The target is thioredoxin domain-containing protein 17 from Pterygota, the winged insects.

Target sequence: MVVQHNVKGYDEFIKLVGELEGSKQPIHVLFSGGKDEKGESWCPYCVKAEPVIHDALPKSPENSHFIHVDVGERAYWKDLNCPFRKDPNTHLVFLPTLLRWKSPQRLDGERCSNKDLVEMMFEDED

Starting nanobody: QVQLQESGGGLVQAGGSLRLSCAASGSISSIKAMGWYRQAPGKEREFVAGIYVGDYTLYADSVKGRFTISRDNDTVYLQMNSLKPEDTAVYYCAAREGPGIRTIRAVDYWGQGTQVTVSS

The site lies near the target's C-terminus: a loop and strand at Gln105 to Leu107, a helical region including Arg111, Leu117 and Met120, and the acidic tail Asp124, Glu125 and Asp126. Nanobody numbering is sequential and follows no antibody scheme. The structures are computed, so every effect on binding is a prediction too. Each design is compared with its parent, the best design so far.

## Phenylalanine at 102

What does phenylalanine in place of Arg102 do? This CDR3 arginine packs against the target's Glu125 and Asp126, and its backbone hydrogen-bonds to Asp124. The design scores below the parent, with no reliable placement on the target. A positive charge probably suits the acidic tail better than a ring does.

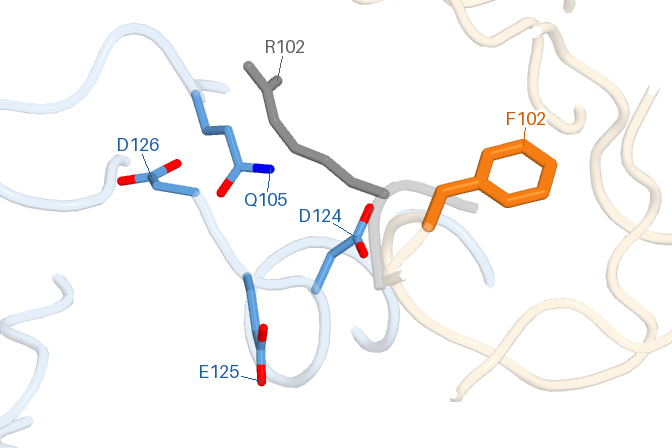
Phenylalanine (orange) in place of Arg102 (gray), overlaid on the parent's pose, with target residues including Asp124 to Asp126 in blue. Each close-up shows one of several predicted models, with close polar atoms joined by dashes; the text goes by what most predictions agree on, which may be fewer bonds.

## Serine at 100, leucine at 102

What about serine in place of Gly100, which grazes the target's Met120 and Asp124, plus leucine in place of the tail-contacting Arg102? Predicted affinity is far lower, and the binding geometry is uncertain. Losing the charge may matter, but the replacements cannot be judged separately.

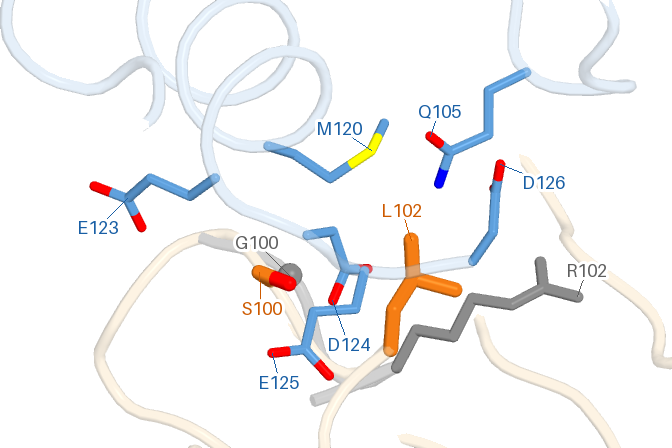
Ser100 and Leu102 overlaid on the parent's pose, near target Met120 and Glu123 to Asp126.

## Glycine at 102

Suppose we put glycine in place of Arg102, removing the side chain lying against the target's Glu125 and Asp126? The calculation strongly disfavors it and finds no trustworthy pose. Glycine retains a backbone for hydrogen bonding, so the arginine side chain itself seems important.

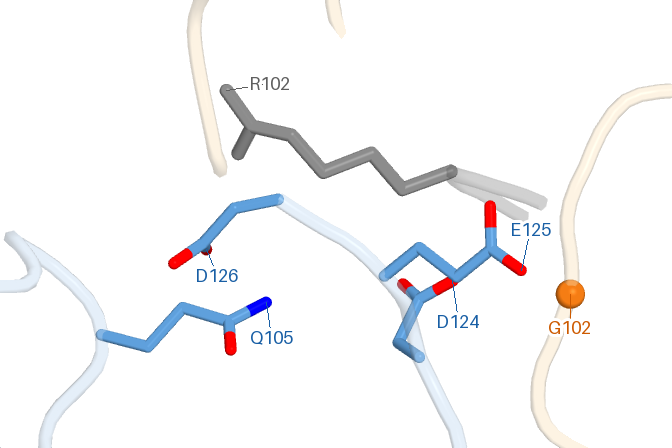
Gly102 overlaid on the parent's pose, near target Asp124 to Asp126.

## Glutamate at 55, serine at 56

In CDR2, how do glutamate in place of Asp55 and serine in place of Tyr56 fare? Asp55 only brushes the target's Arg111, while Tyr56 packs against Leu107, Arg111, Leu117 and Met120 and hydrogen-bonds to the Arg106 backbone. The design scores far below the parent, without a dependable pose. The missing ring is the likelier cause, though neither replacement is isolated here.

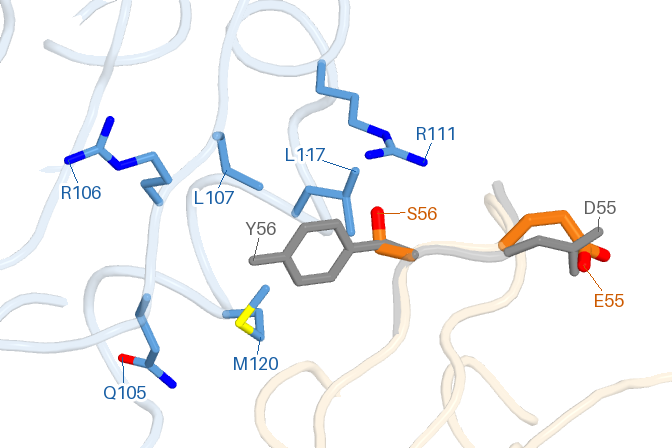
Glu55 and Ser56 overlaid on the parent's pose, near target Leu107, Arg111, Leu117 and Met120.

## Serine at 103

What follows from serine in place of Thr103, which hydrogen-bonds to the target's Asp124 and the Glu125 backbone and packs against Glu125? By the model, this design is far less likely to bind, and its placement is unresolved. Serine keeps the hydroxyl, so the lost methyl group may have helped packing or loop shape.

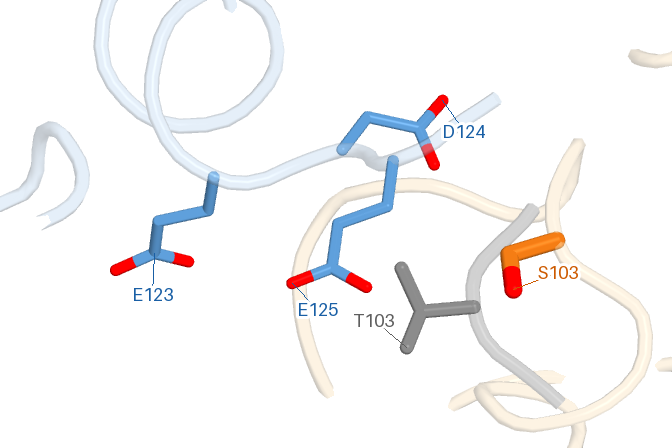
Serine in place of Thr103, with target Glu123, Asp124 and Glu125.

## Methionine at 54

How about methionine in place of Gly54, which scarcely reaches the target's Arg111? Predicted affinity is higher. Met54 packs against Glu110, Arg111, Asn114 and Leu117, and its backbone hydrogen-bonds to Arg111, although the binder's Thr103 stops packing against Glu125. The flexible, nonpolar chain apparently covers surface that glycine leaves bare. This design becomes the parent.

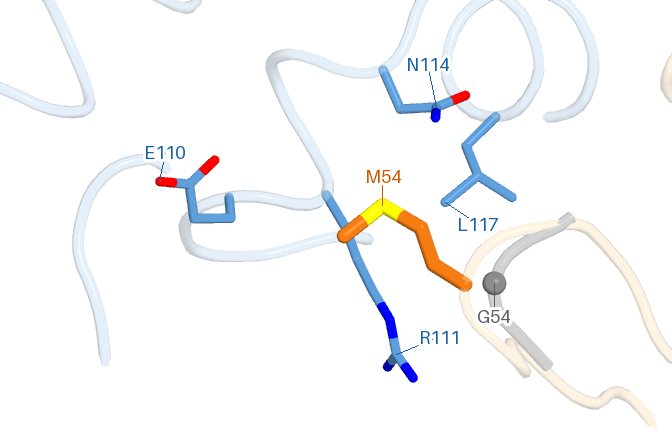
Methionine in place of Gly54, with target Glu110, Arg111, Asn114 and Leu117.

## Valine at 58

Leu58 rests against the target's Gln105, so what does valine in place of Leu58 change? The design scores about level with the parent, which stays. Valine hardly reaches Gln105, while the binder's Arg102 gains packing against Glu125. Leucine's contact seems to contribute little.

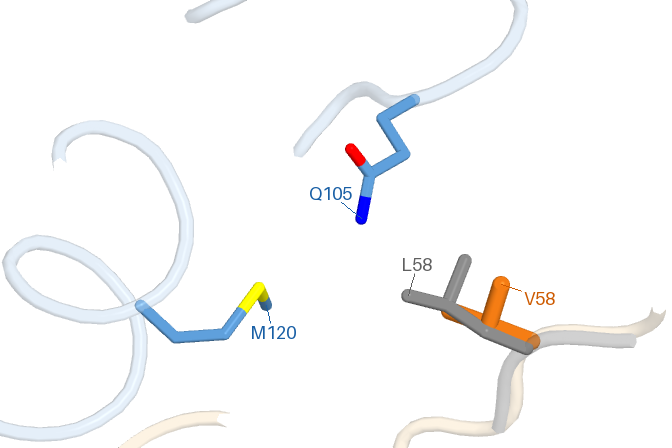
Valine in place of Leu58, with target Gln105 and Met120.

## Arginine at 58

And arginine in place of Leu58, at that same contact with Gln105? The calculation strongly favors it. Arg58 packs against and hydrogen-bonds to the target's Gln105, forms salt bridges with Asp124 and Asp126, and hydrogen-bonds to the Glu125 backbone. The binder's Arg102 and Thr103 also gain packing against Glu125. Length and positive charge probably let arginine engage acids that leucine and valine cannot. This is the new parent.

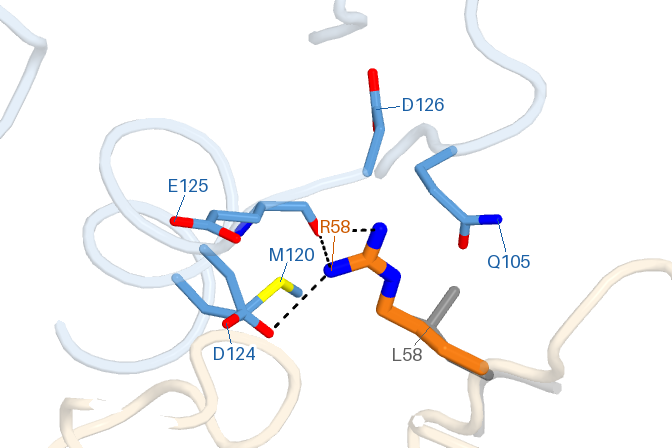
Arginine in place of Leu58, with target Gln105 and Asp124 to Asp126.

## Leucine at 100

What happens with leucine in place of Gly100, which just skims the target's Met120 and Asp124? Predicted affinity is far lower, and no convincing complex emerges. A bulky nonpolar group may crowd the interface or distort CDR3.

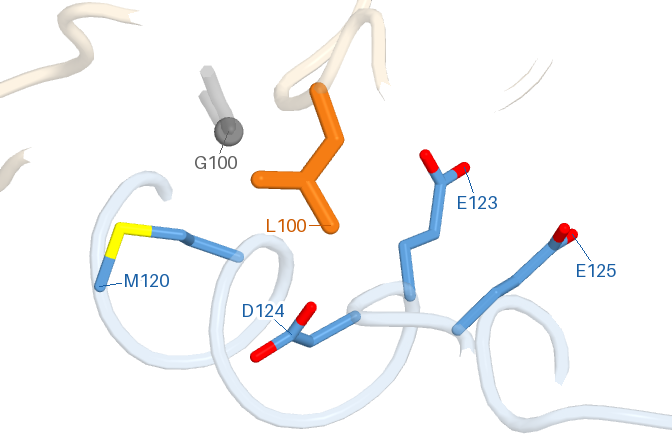
Leucine in place of Gly100, with target Met120 and Glu123 to Glu125.

## Isoleucine at 100

Does isoleucine in place of Gly100 behave differently at this light contact with Met120 and Asp124? It too scores far below the parent, with an uncertain pose. Moving the branch evidently does not help, which suggests that nonpolar bulk is the problem.

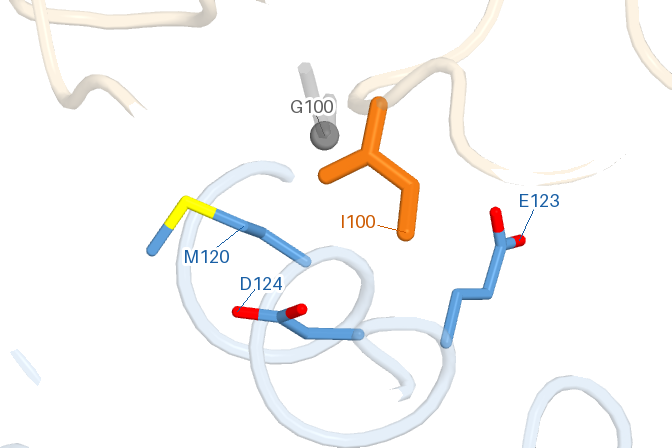
Isoleucine in place of Gly100, with target Met120, Glu123 and Asp124.

## Leucine at 55

What of leucine in place of Asp55, on the fringe of the target's Arg111? The model rates it less likely to bind. Leucine makes the same faint contact, so contacts do not explain the drop. Perhaps an acid offers longer-range attraction to Arg111 or suits an exposed position.

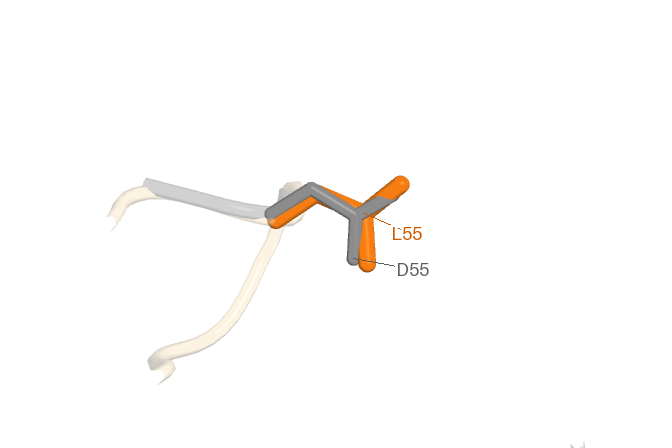
Leucine in place of Asp55, with no target residue close enough to draw.

## Tryptophan at 56

How does tryptophan in place of Tyr56 fare? The tyrosine lies against the target's Leu107, Arg111, Leu117 and Met120, here hydrogen-bonding to Gln105 as well as the Arg106 backbone. The replacement is heavily disfavored by the calculation, with no secure pose. Tryptophan lacks the hydroxyl and may be too large.

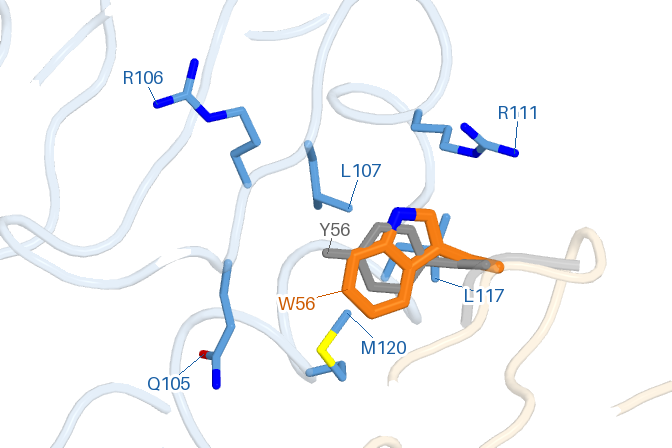
Tryptophan in place of Tyr56, with target Arg106, Leu107, Arg111, Leu117 and Met120.

## Leucine at 101

What do you expect from leucine in place of Ile101, whose backbone hydrogen-bonds to the target's Asp124? Predicted affinity is about unchanged, and the parent stays. The bond survives, plausibly because either residue supplies the same backbone. The binder's Pro99 loses packing against Glu123, and Thr103 loses hydrogen bonds to the tail, at little apparent cost.

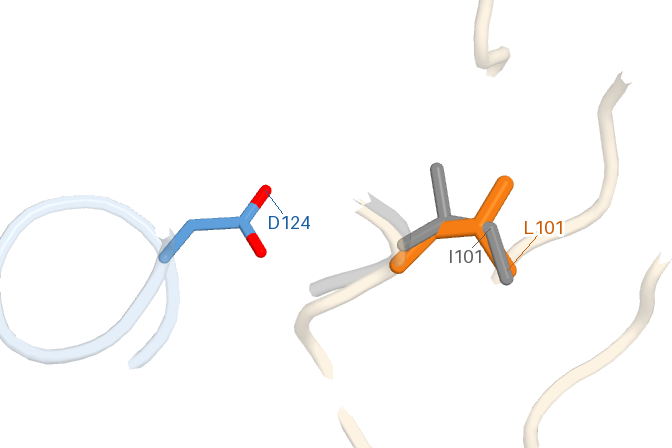
Leucine in place of Ile101, with target Asp124.

## Serine at 100, arginine at 103

What if we combine serine in place of Gly100 with arginine in place of Thr103? The glycine grazes the target's Met120 and Asp124, and the threonine hydrogen-bonds to the tail and packs against Glu125. The design scores above the parent and succeeds it.

Ser100 packs against Met120 and Asp124 and hydrogen-bonds to Glu123. Arg103 keeps only the Glu125 packing. The binder's Tyr52 and Arg102 gain packing against Asp124, and Arg102 pairs backbone to backbone with Glu125, while Pro99 leaves Met120 and Glu123. A small polar residue and extra positive charge plausibly suit this acidic surface, but neither earns the credit alone.

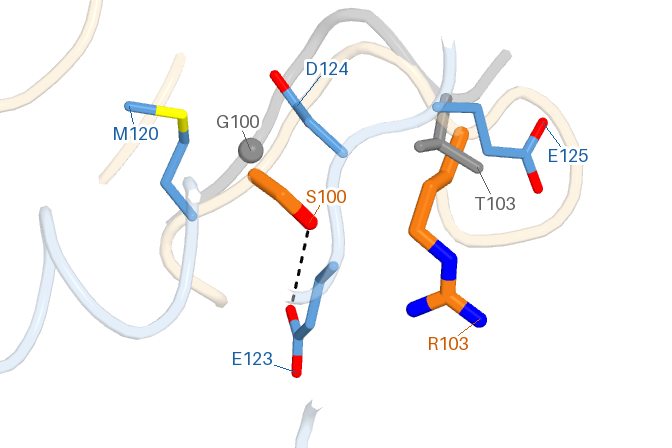
Ser100 and Arg103 in place of glycine and threonine, with target Met120 and Glu123 to Glu125.

## Glutamate at 55

What does glutamate in place of Asp55 do by itself, at the marginal contact with the target's Arg111? The calculation shows no real preference, so the parent stays. The contact remains faint, and either acid seems adequate. That points toward Ser56 in the earlier pairing, albeit on a different parent.

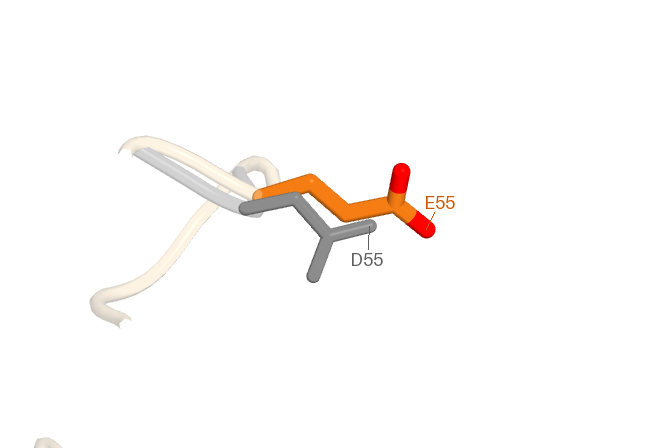
Glutamate in place of Asp55, with no target residue near enough to draw.

## Aspartate at 56

Now consider aspartate in place of Tyr56: what comes of exchanging the ring that spans the target's Leu107, Arg111, Leu117 and Met120 for an acid? Predicted affinity is lower. Asp56 forms a salt bridge with Arg111 but packs only against Leu117. The binder's Arg58 takes over the Arg106 backbone bond while losing its Asp124 salt bridge, Gln105 packing and Glu125 backbone bond, and Arg102 gains a bond to that backbone. The new charge pair apparently cannot replace tyrosine's fit.

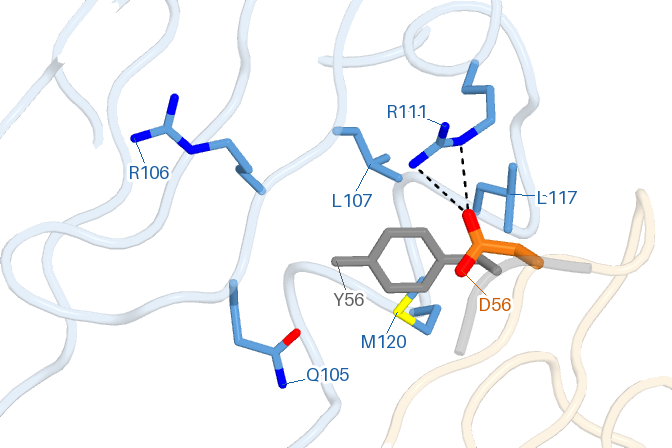
Aspartate in place of Tyr56, with target Arg106, Leu107, Arg111, Leu117 and Met120.

## Threonine at 52, phenylalanine at 101

What results from threonine in place of Tyr52 and phenylalanine in place of Ile101? Both old residues hydrogen-bond to the target's Asp124, and Tyr52 also packs against it and Met120. By the model, the design is much less likely to bind, and its pose is unreliable. Threonine may be too short, though phenylalanine could also be responsible.

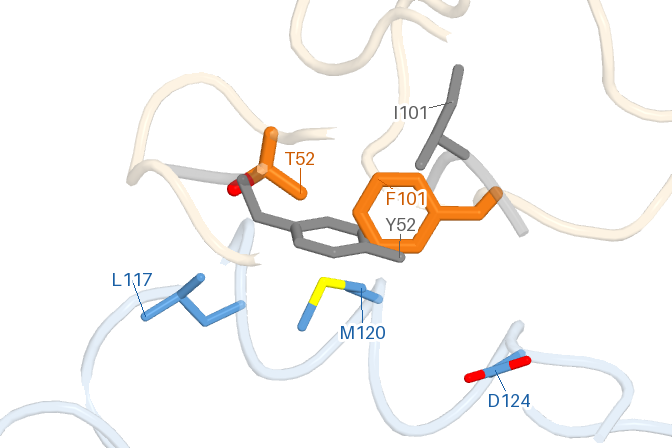
Thr52 and Phe101 in place of tyrosine and isoleucine, with target Leu117, Met120 and Asp124.

## What the target wants

The best design carries Met54, Arg58, Ser100 and Arg103. It scores far above the starting nanobody, with a confidently modeled interface.

Final nanobody: QVQLQESGGGLVQAGGSLRLSCAASGSISSIKAMGWYRQAPGKEREFVAGIYVMDYTRYADSVKGRFTISRDNDTVYLQMNSLKPEDTAVYYCAAREGPSIRRIRAVDYWGQGTQVTVSS

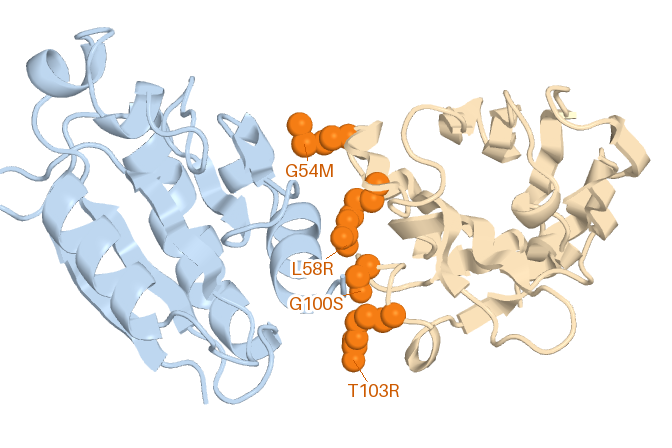
The final complex, target pale blue and binder pale orange, with changed side chains as orange spheres.

The predictions favor positive charge facing the target's acidic tail, especially arginine at binder positions 58 and 102. For the patch around the target's Arg111, Leu117 and Met120, they favor methionine at 54 and tyrosine at 56. Tyr52 and the CDR3 backbone hold Asp124, while the untested Lys32 and Arg96 form salt bridges with the target's Asp116 and Glu123. Serine at 100 and arginine at 103 are favored as a pair, position 55 takes either acid, and 101 accepts isoleucine or leucine.

The predictions argue against nonpolar bulk at 100, leucine at 55, serine at 103, and giving up Arg102 or Tyr56.